# Editing a nanobody against anaerobic ribonucleoside-triphosphate reductase activating protein

The target was the anaerobic ribonucleoside-triphosphate reductase activating protein from Eubacteriales.

Target sequence: MIISGLDKLTLLDYTGKVASIVFTGGCNFRCPYCHNGEMVKYPKNNIIAVEEVYDYLKKRVSVLDGVVISGGEPLIHEDIDDFMADIKELGYAIKLDTNGSCPEHLKKVIDKGLVDYVAMDIKGAPDKYGLITGRDSDDVSLTEKIKASVEIIMSSGVDYEFRTTYVKGLHDIEDAEEIGKLIRGAKRYFVQNYKESDRILVKLDDMGGVSDISLQPFEEDELKKIRNTITQYVGDVKVR

Starting nanobody, numbered sequentially along the chain: EVQLVESGGGLVQAGGSLRLSCVASGISSSVNYMAWYRQPPGNERDWVATILVQLTKEADSVKGRFTVSRDNAKNTLYLQMNSLEPEDTATYYCWDYWRKIWGQGTLVTVSS

Structure prediction before any mutation:
């Protein structure tokens, strides 16, 4: 397992909890707008020893409530289970951020009681999944894996959310209909707007020709249209 | 492993048109972040056009004449070249931004 970042204190990333965020290095997706681009593309540039992170968390358990496991994609790491088990034994609640591409591993960590909350990204409409994530768009296996992860989460009894970051230029307002169908009956969903940044994955390095390609936030009324569409499928939908 | 194979090059008269293809093969990765470059004889490779998902950008020197596009079902990147000029003579390469790999190139010769 590679740990590429540690946020020692967050008040926002685990609702109702004072937490740390552990960022694992590497991802099996290449979403152009990913704000963790450095740790996706260069996971070994800033390695933090697992033991150092554990020792920090052990010292802080009396003042922190939870740990968010995030980064690229935590579930590509086989040994993440042992780390989560160790953190749980210290007394932390665990929130897992995942792209949902590893449904069997996701089921395993849920069944072991290693996670208390799952936040799964829905990257887009099923027919756009490969294009948005840099995975093959004709890969039926990818969309089947995403659907399996949605089902695992919704049927498991674990607390959870689904969320999509909407990017004008990659997503369309009409995508909301298919996203809503994918997560029909979900407990809660968040509509998130892309925030412009020079640090997104597609802008790392001198890649040439990309600096002028326009990834833009949606307008507020457009986000409301997206939200309104998804409320036909999901009972609790918020712009966040 | 992914391989990129360009085709569709050849000899064409000034004012003519060609369509280049770049087929990606290997692992099931989409061609969502790709480019065309060209290398004129005796010169460096120059950027021609980029596609990112559904967004495209062409170099000013070819804007309005060249169009980049993609067929995801075929894992194929296209470059439609219209109103060709002798200055467009080059070996054309496709580039995968994520994997940092080049194709082997296809030669385009535009005669006056």
């Amino acid at each position: 397992m590679i740990i590429s970042g540690l946020d020692k204190l967050t008040l926002l990333d685990y609702t109702g909890k004072v937490a740390s965020i552990v960022f694992t290095g590497g991802c099996n997706f290449r979403c152009p707008y990913c704000h963790n681009g450095e740790m996706v593309k260069y996971p070994k540039n800033n390695i933090i020893a697992v033991e150092e992170v554990y020792d920090y968390l052990k010292k802080r358990v009396s003042v922190l409530d939870g740990v968010v496991i995030s980064g690229g994609e935590p579930l590509i790491h086989e040994d993440i289970d042992d780390f989560m088990a160790d953190i749980k034994e210290l007394g932390y609640a665990i929130k897992l951020d995942t792209n949902g591409s590893c449904p069997e591993h996701l089921k395993k960590v849920i069944d072991k009681g290693l996670v208390d909350y799952v936040a799964m990204d829905i990257k887009g409409a099923p027919d756009k999944y490969g294009l948005i994530t840099g995975r093959d768009s004709d890969d039926v296996s990818l969309t089947e894996k995403i659907k399996a992860s949605v089902e695992i989460i919704m049927s498991s009894g674990v607390d959870y959310e689904f969320r999509t970051t909407y990017v004008k230029g990659l997503h369309d307002i009409e995508d909301a209909e298919e996203i809503g169908k994918l997560i029909r009956g979900a407990k809660r969903y968040f509509v998130q707007n892309y925030k412009e940044s020079d640090r997104i994955l597609v802008k790392l390095d001198d890649m040439g020709g990309v600096s002028d390609i326009s990834l833009q936030p949606f307008e507020e009324d457009e986000l409301k249209k997206i939200r309104n569409t998804i409320t036909q499928y999901v009972g609790d939908v918020k712009v966040r | 492993e992914v391989q990129l194979v360009e085709s569709g090059g050849g000899l064409v008269q000034a004012g003519g048109s060609l369509r280049l293809s770049c087929v990606a093969s290997g692992i099931s990765s989409s061609v969502n972040y790709m480019a065309w470059y060209r290398q004129p004889p005796g010169n460096e490779r120059d950027w021609v056009a980029t596609i990112l998902v559904q967004l495209t950008k062409e170099a000013d020197s070819v804007k309005g004449r060249f169009t980049v596009s993609r067929d995801n079902a075929k894992n194929t990147l296209y470059l439609q070249m219209n109103s060709l000029e002798p200055e467009d003579t080059a070996t054309y390469y496709c580039w995968d931004y994520w994997r940092k790999i080049w194709g082997q190139g296809t030669l385009v010769t535009v005669s006056s």

All structures and effects on binding were computed, so they are plausible estimates rather than measurements.

## Variant 1: S28Q and S29A

In the binder's CDR1, S28 rested against target D136, while S29 grazed target G134 and D136. Together, S28Q and S29A were predicted to be deleterious, leaving the starting design as the incumbent. The variant could not be placed reliably on the target, so its contacts offered no explanation.

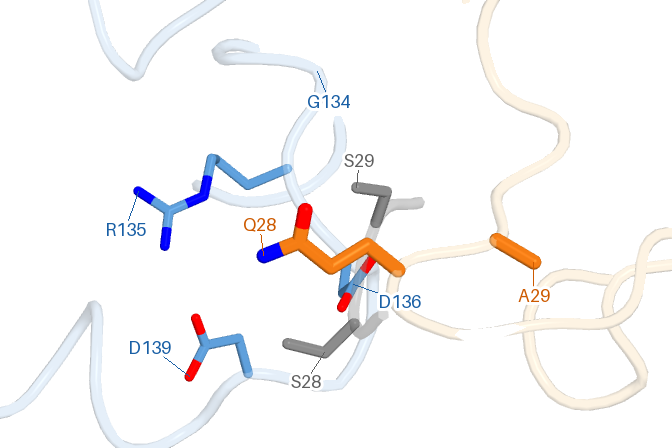
Binder edits S28Q and S29A near target G134, R135 and D136, with old side chains gray, new ones orange and target residues blue. These views use one predicted model apiece and draw its polar contacts as dashes; the text follows the consensus of the predictions, so the two can differ.

## Variant 2: S28G and L52F

S28G removed the side chain beside target D136, and L52F enlarged a CDR2 leucine lying against target P32, V202 and I213. The predicted effect was strongly negative. No dependable binding orientation emerged. Phenylalanine may have crowded that nonpolar patch, although the flexible glycine could also have contributed.

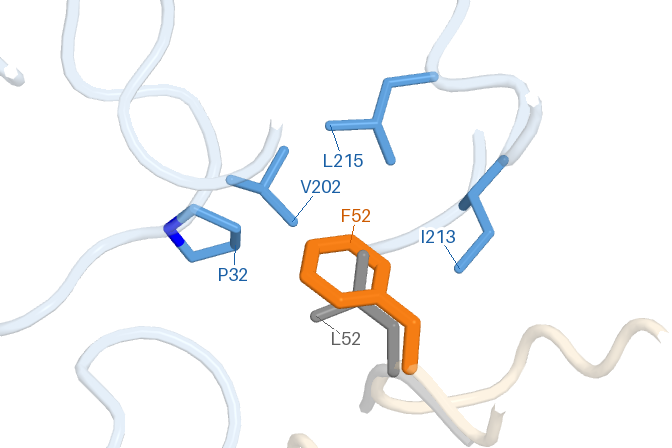
Binder edit L52F with target P32, V202, I213 and L215.

## Variant 3: S28D and L55F

S28D replaced the serine touching target D136, while L55F replaced a CDR2 leucine touching target G169 and I213. This pair was predicted to be strongly deleterious, and the binder's position became uncertain. Repulsion between aspartates and a poorly fitting ring were both plausible causes.

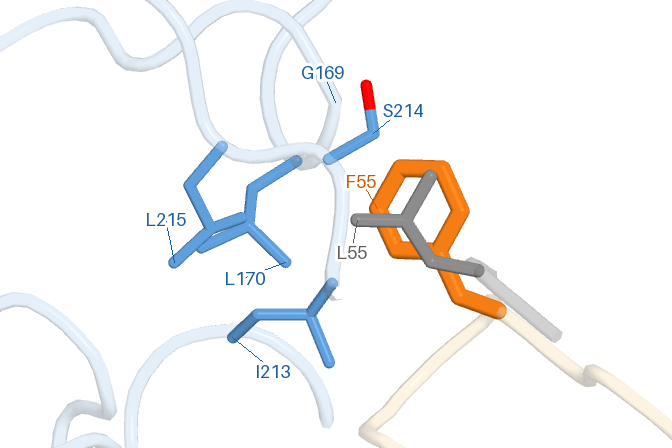
Binder edit L55F beside target G169, L170 and I213.

## Variant 4: N32G and W98Y

N32G removed a CDR1 side chain that contacted target L131 and hydrogen-bonded to its backbone. W98Y changed a CDR3 ring resting on target R30 and L201. The predicted effect was positive, and this variant became the incumbent.

Binder Y98 lay against target R30, L131, T133 and G134 and hydrogen-bonded to the backbone of L131 and I132, while binder G32 only brushed target L131. Elsewhere, binder L52 traded target V202 for L170, and binder Y33 lost its bond to the target V202 backbone. Tyrosine's hydroxyl probably suited the exposed backbone, and glycine may have made room for it, but neither edit was tested alone.

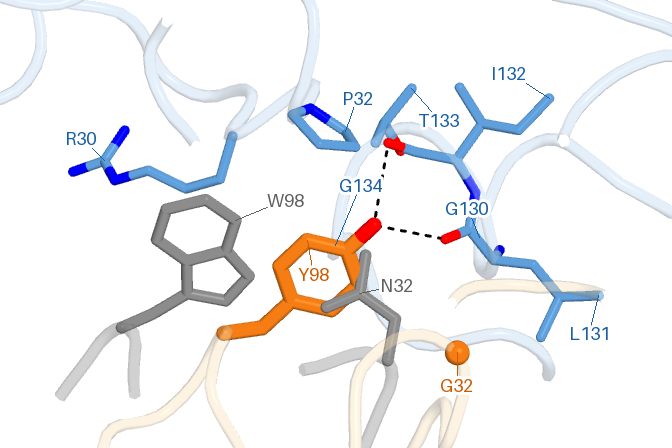
Binder edits W98Y and N32G with target R30 and L131 through G134.

## Variant 5: S28N, Y33M and Y97S

S28N altered a serine now hydrogen-bonded to target D136. Y33M removed a CDR1 ring touching target V202, and Y97S a CDR3 ring touching target D205, M207 and V210. The combination was predicted to be deleterious.

Binder N28 bonded through its backbone to target S137 and D138, and binder M33 contacted target V202 and V210. However, binder S97 scarcely reached target D205, and binder Y98 lost its bonds to the target backbone. Losing the broad ring at position 97 was a likely cost.

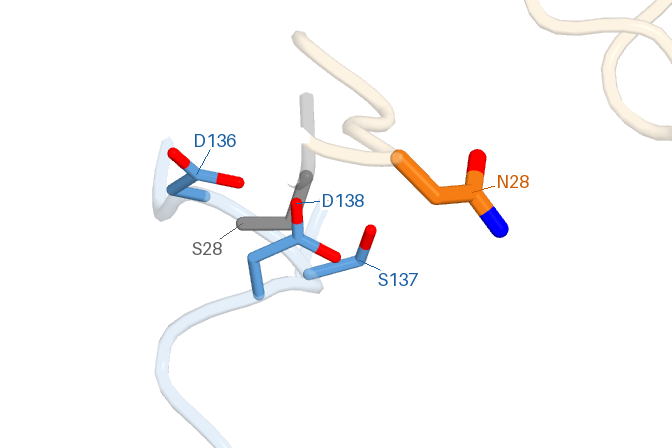
Binder edit S28N near target D136, S137 and D138.

## Variant 6: L55D and Y98F

L55D put a charge where leucine met target G169 and I213. Y98F removed the hydroxyl from the tyrosine bonded to the target's L131 and I132 backbone. A large negative effect was predicted, with no trustworthy arrangement of the complex. Burying an acid against isoleucine or giving up those hydrogen bonds could each have been responsible.

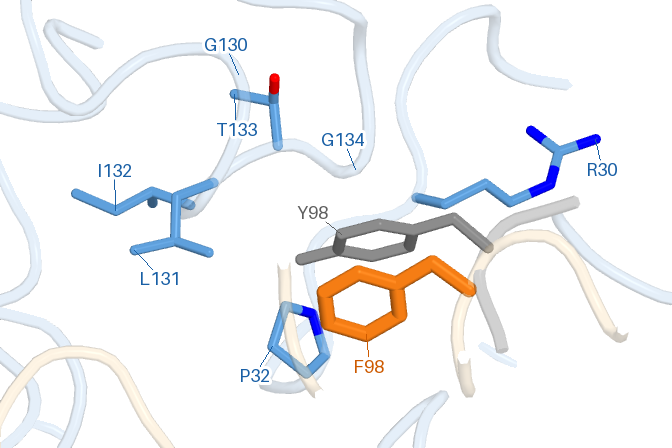
Binder edit Y98F with target R30, L131 and I132.

## Variant 7: S30N, G32N and L52I

S30N replaced a CDR1 serine bonded to the target G130 backbone, and G32N restored asparagine where glycine skimmed target L131. L52I reshaped the leucine against target P32, L170 and I213. These edits were predicted to be strongly deleterious, and the interface could not be modelled reliably. Asparagine 32, accommodated in the starting binder, may now have competed with binder Y98 for space, or isoleucine's branching may have fitted poorly.

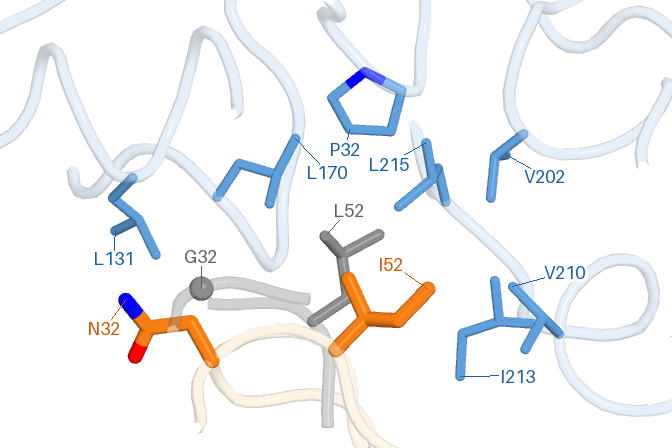
Binder edits L52I and G32N among target P32, L131, L170 and I213.

## Variant 8: V31I and V53G

V31I enlarged a CDR1 valine in marginal contact with target L131, while V53G removed a CDR2 side chain resting on target L131 and L170. The pair was predicted to be beneficial, and both edits entered the incumbent.

Binder I31 made no consistent target contact, and G53 only grazed target L131 and G169. Hydrogen bonds appeared elsewhere, from binder Y33 and K57 to the target backbone at V210 and D212, respectively, and from binder Y97 to target D205. Binder Y98 lost its bond to target I132. Less bulk at position 53 perhaps let the loops settle differently, though I31 could have acted from within the binder.

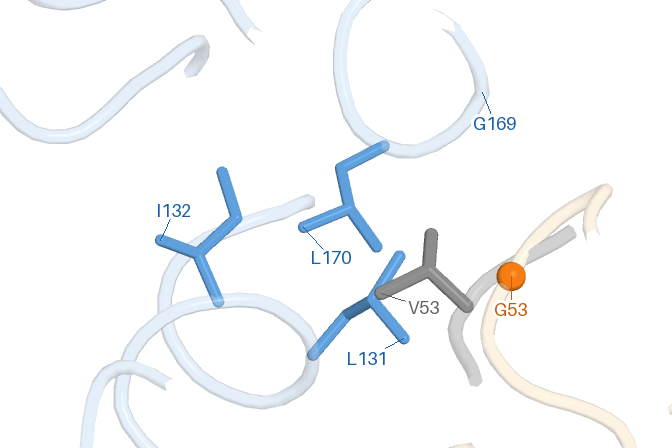
Binder edit V53G beside target L131, G169 and L170.

## Variant 9: S28A and S29N

S28A and S29N replaced serines that lightly touched target S137 and D136, respectively. The edits were predicted to be neutral and were not kept. Binder A28 brushed target V140, while binder N29 contacted and hydrogen-bonded to target D136 and S137. Such polar contacts may only have repaid the cost of displacing water.

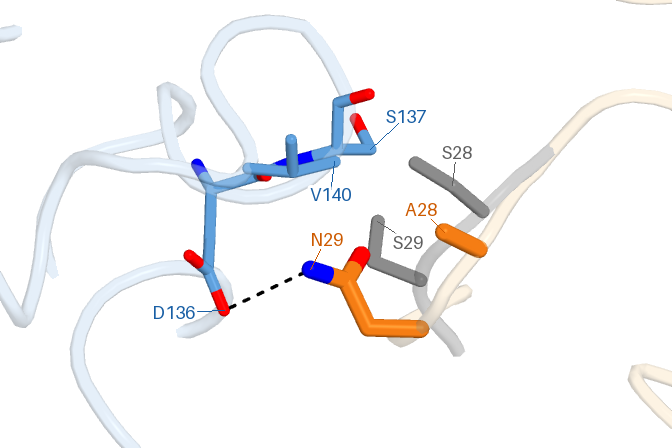
Binder edits S29N and S28A near target D136, S137 and V140.

## Variant 10: S28N, Q54L and Y98M

S28N changed the serine grazing target S137, and Q54L a CDR2 residue bonded backbone to backbone with target G169. Y98M replaced the ring against target R30, L131, T133 and G134. The predicted effect was strongly negative, and the binder had no convincing placement. Methionine's lack of both ring and hydroxyl suggested a cause, but the other edits could not be excluded.

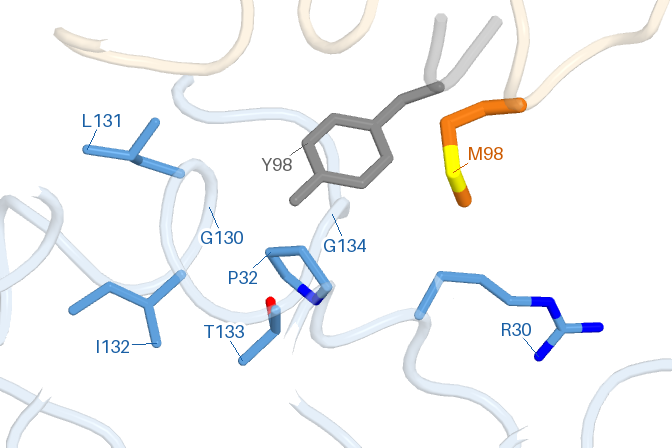
Binder edit Y98M with target R30, L131, T133 and G134.

## Variant 11: G53I, K57Y and Y98N

G53I added bulk where glycine skimmed target L131 and G169. K57Y replaced the CDR2 lysine bonded to the target D212 backbone, and Y98N shortened the residue spanning target R30 and L131. The set was predicted to be strongly deleterious.

The binder shifted. Its I53 met target L131, I132 and L170, and its Y57 touched target I213 and bonded to the S214 backbone. Its N98 hardly reached target R30 and G134, while its Y33 and Y37 lost bonds to the target backbone. The new contacts apparently could not compensate for disturbing established ones.

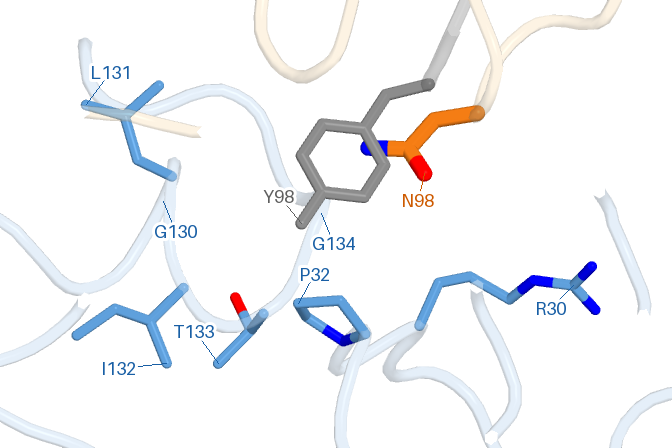
Binder edit Y98N near target R30, L131 and G134.

## Variant 12: S28Y, L55D and Y97R

S28Y enlarged the serine near target S137, and L55D replaced the leucine against target G169 and I213. Y97R exchanged the tyrosine that touched target V210 and bonded to D205. The predicted effect was large and negative, with no reliable geometry to inspect. Although arginine could in principle pair with target D205, putting charges on partly nonpolar surfaces was probably costly.

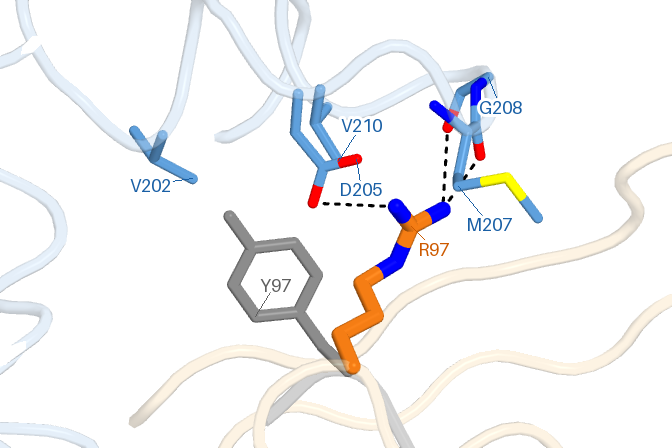
Binder edit Y97R among target V202, D205, M207 and V210.

## Variant 13: Q54D and E58Y

Q54D changed the residue whose backbone paired with target G169, and E58Y a CDR2 residue without lasting target contact. The prediction was neutral, so the incumbent stayed. Binder Y58 also lacked a persistent contact, and D54 sat near the like charge of target D172. The contacts did not explain why this carried no evident penalty.

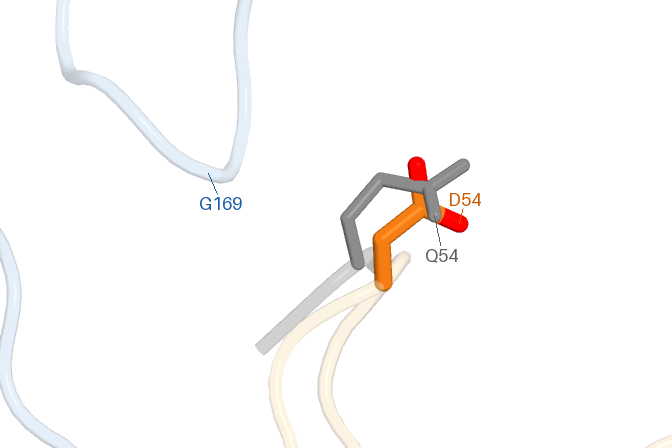
Binder edit Q54D beside target G169.

## Variant 14: S28T, Y33F and L55I

S28T added a methyl group to the serine near target S137. Y33F changed the tyrosine that touched target V202 and V210 and bonded to the latter's backbone. L55I reshaped the leucine against target G169 and I213. The edits were predicted to be beneficial, and all were carried forward.

Binder T28 contacted and hydrogen-bonded to target D138, while binder Y98 regained its bond to target I132. Binder F33 and I55 kept their predecessors' packing partners, suggesting that the hydroxyl at position 33 was dispensable. These conservative edits may have refined the fit, but their shares could not be separated.

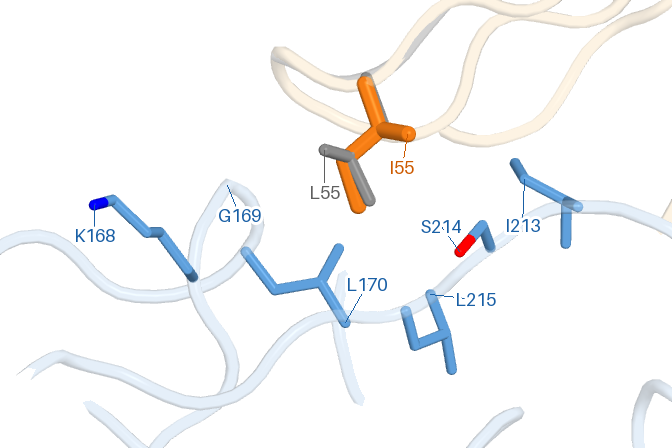
Binder edit L55I with target G169, L170 and I213.

## Variant 15: S29G and Q54N

S29G replaced a serine now hydrogen-bonded to target D136 and D138. Q54N shortened a glutamine bonded to target D172 and the G169 backbone. This variant was predicted to be neutral and was not adopted. Binder G29 only brushed target D136 and S137, while binder N54 kept just the backbone bond to target G169. The lost polar contacts apparently contributed little.

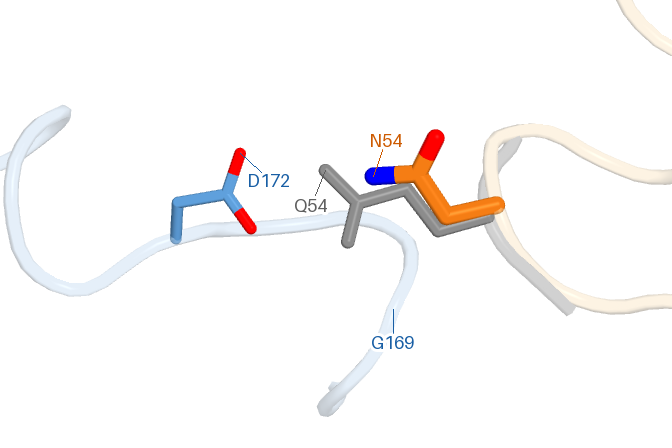
Binder edit Q54N near target G169 and D172.

## What the predictions favor

The best design was variant 14, carrying S28T, V31I, N32G, Y33F, V53G, L55I and W98Y. Their combined predicted effect relative to the start was strongly positive, and the interface was modelled with moderate confidence.

Final sequence: EVQLVESGGGLVQAGGSLRLSCVASGITSSIGFMAWYRQPPGNERDWVATILGQITKEADSVKGRFTVSRDNAKNTLYLQMNSLEPEDTATYYCWDYYRKIWGQGTLVTVSS

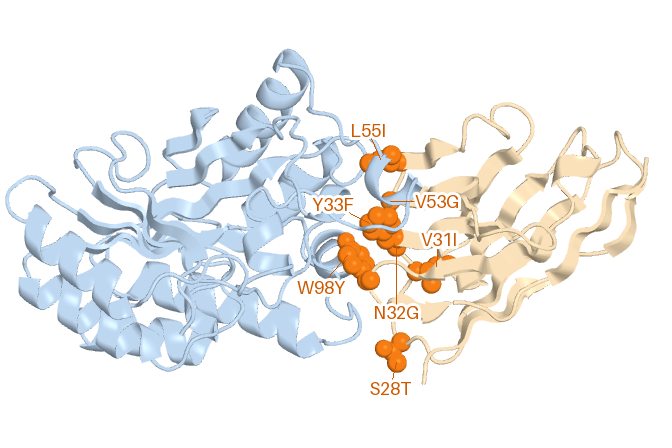
The final complex, with the target pale blue, the binder pale orange and side chains that differ from the start as orange spheres.

Because edits always came in groups, preferences at single positions remain inferences. The predictions favor tyrosine at binder position 98, lying against target R30 and bonding to the target backbone at L131 and I132, with glycine at binder positions 32 and 53. They also favor aromatic cover for target V202, M207, G209 and V210, supplied by binder F33, Y37, W47, W95, Y97 and W102. Medium-sized aliphatic side chains, binder L52 and I55, suit the surface around target I213. Polar support comes from binder Y97 and K100 at target D205, and binder K57 at target D212.

Binder positions 28, 29 and 54 appear more tolerant, and extra hydrogen bonds there need not help. The predictions disfavor combinations that remove the ring at binder position 97, replace Y98, put phenylalanine at 52 or 55, place an acid at 55, or restore bulk at 32 or 53.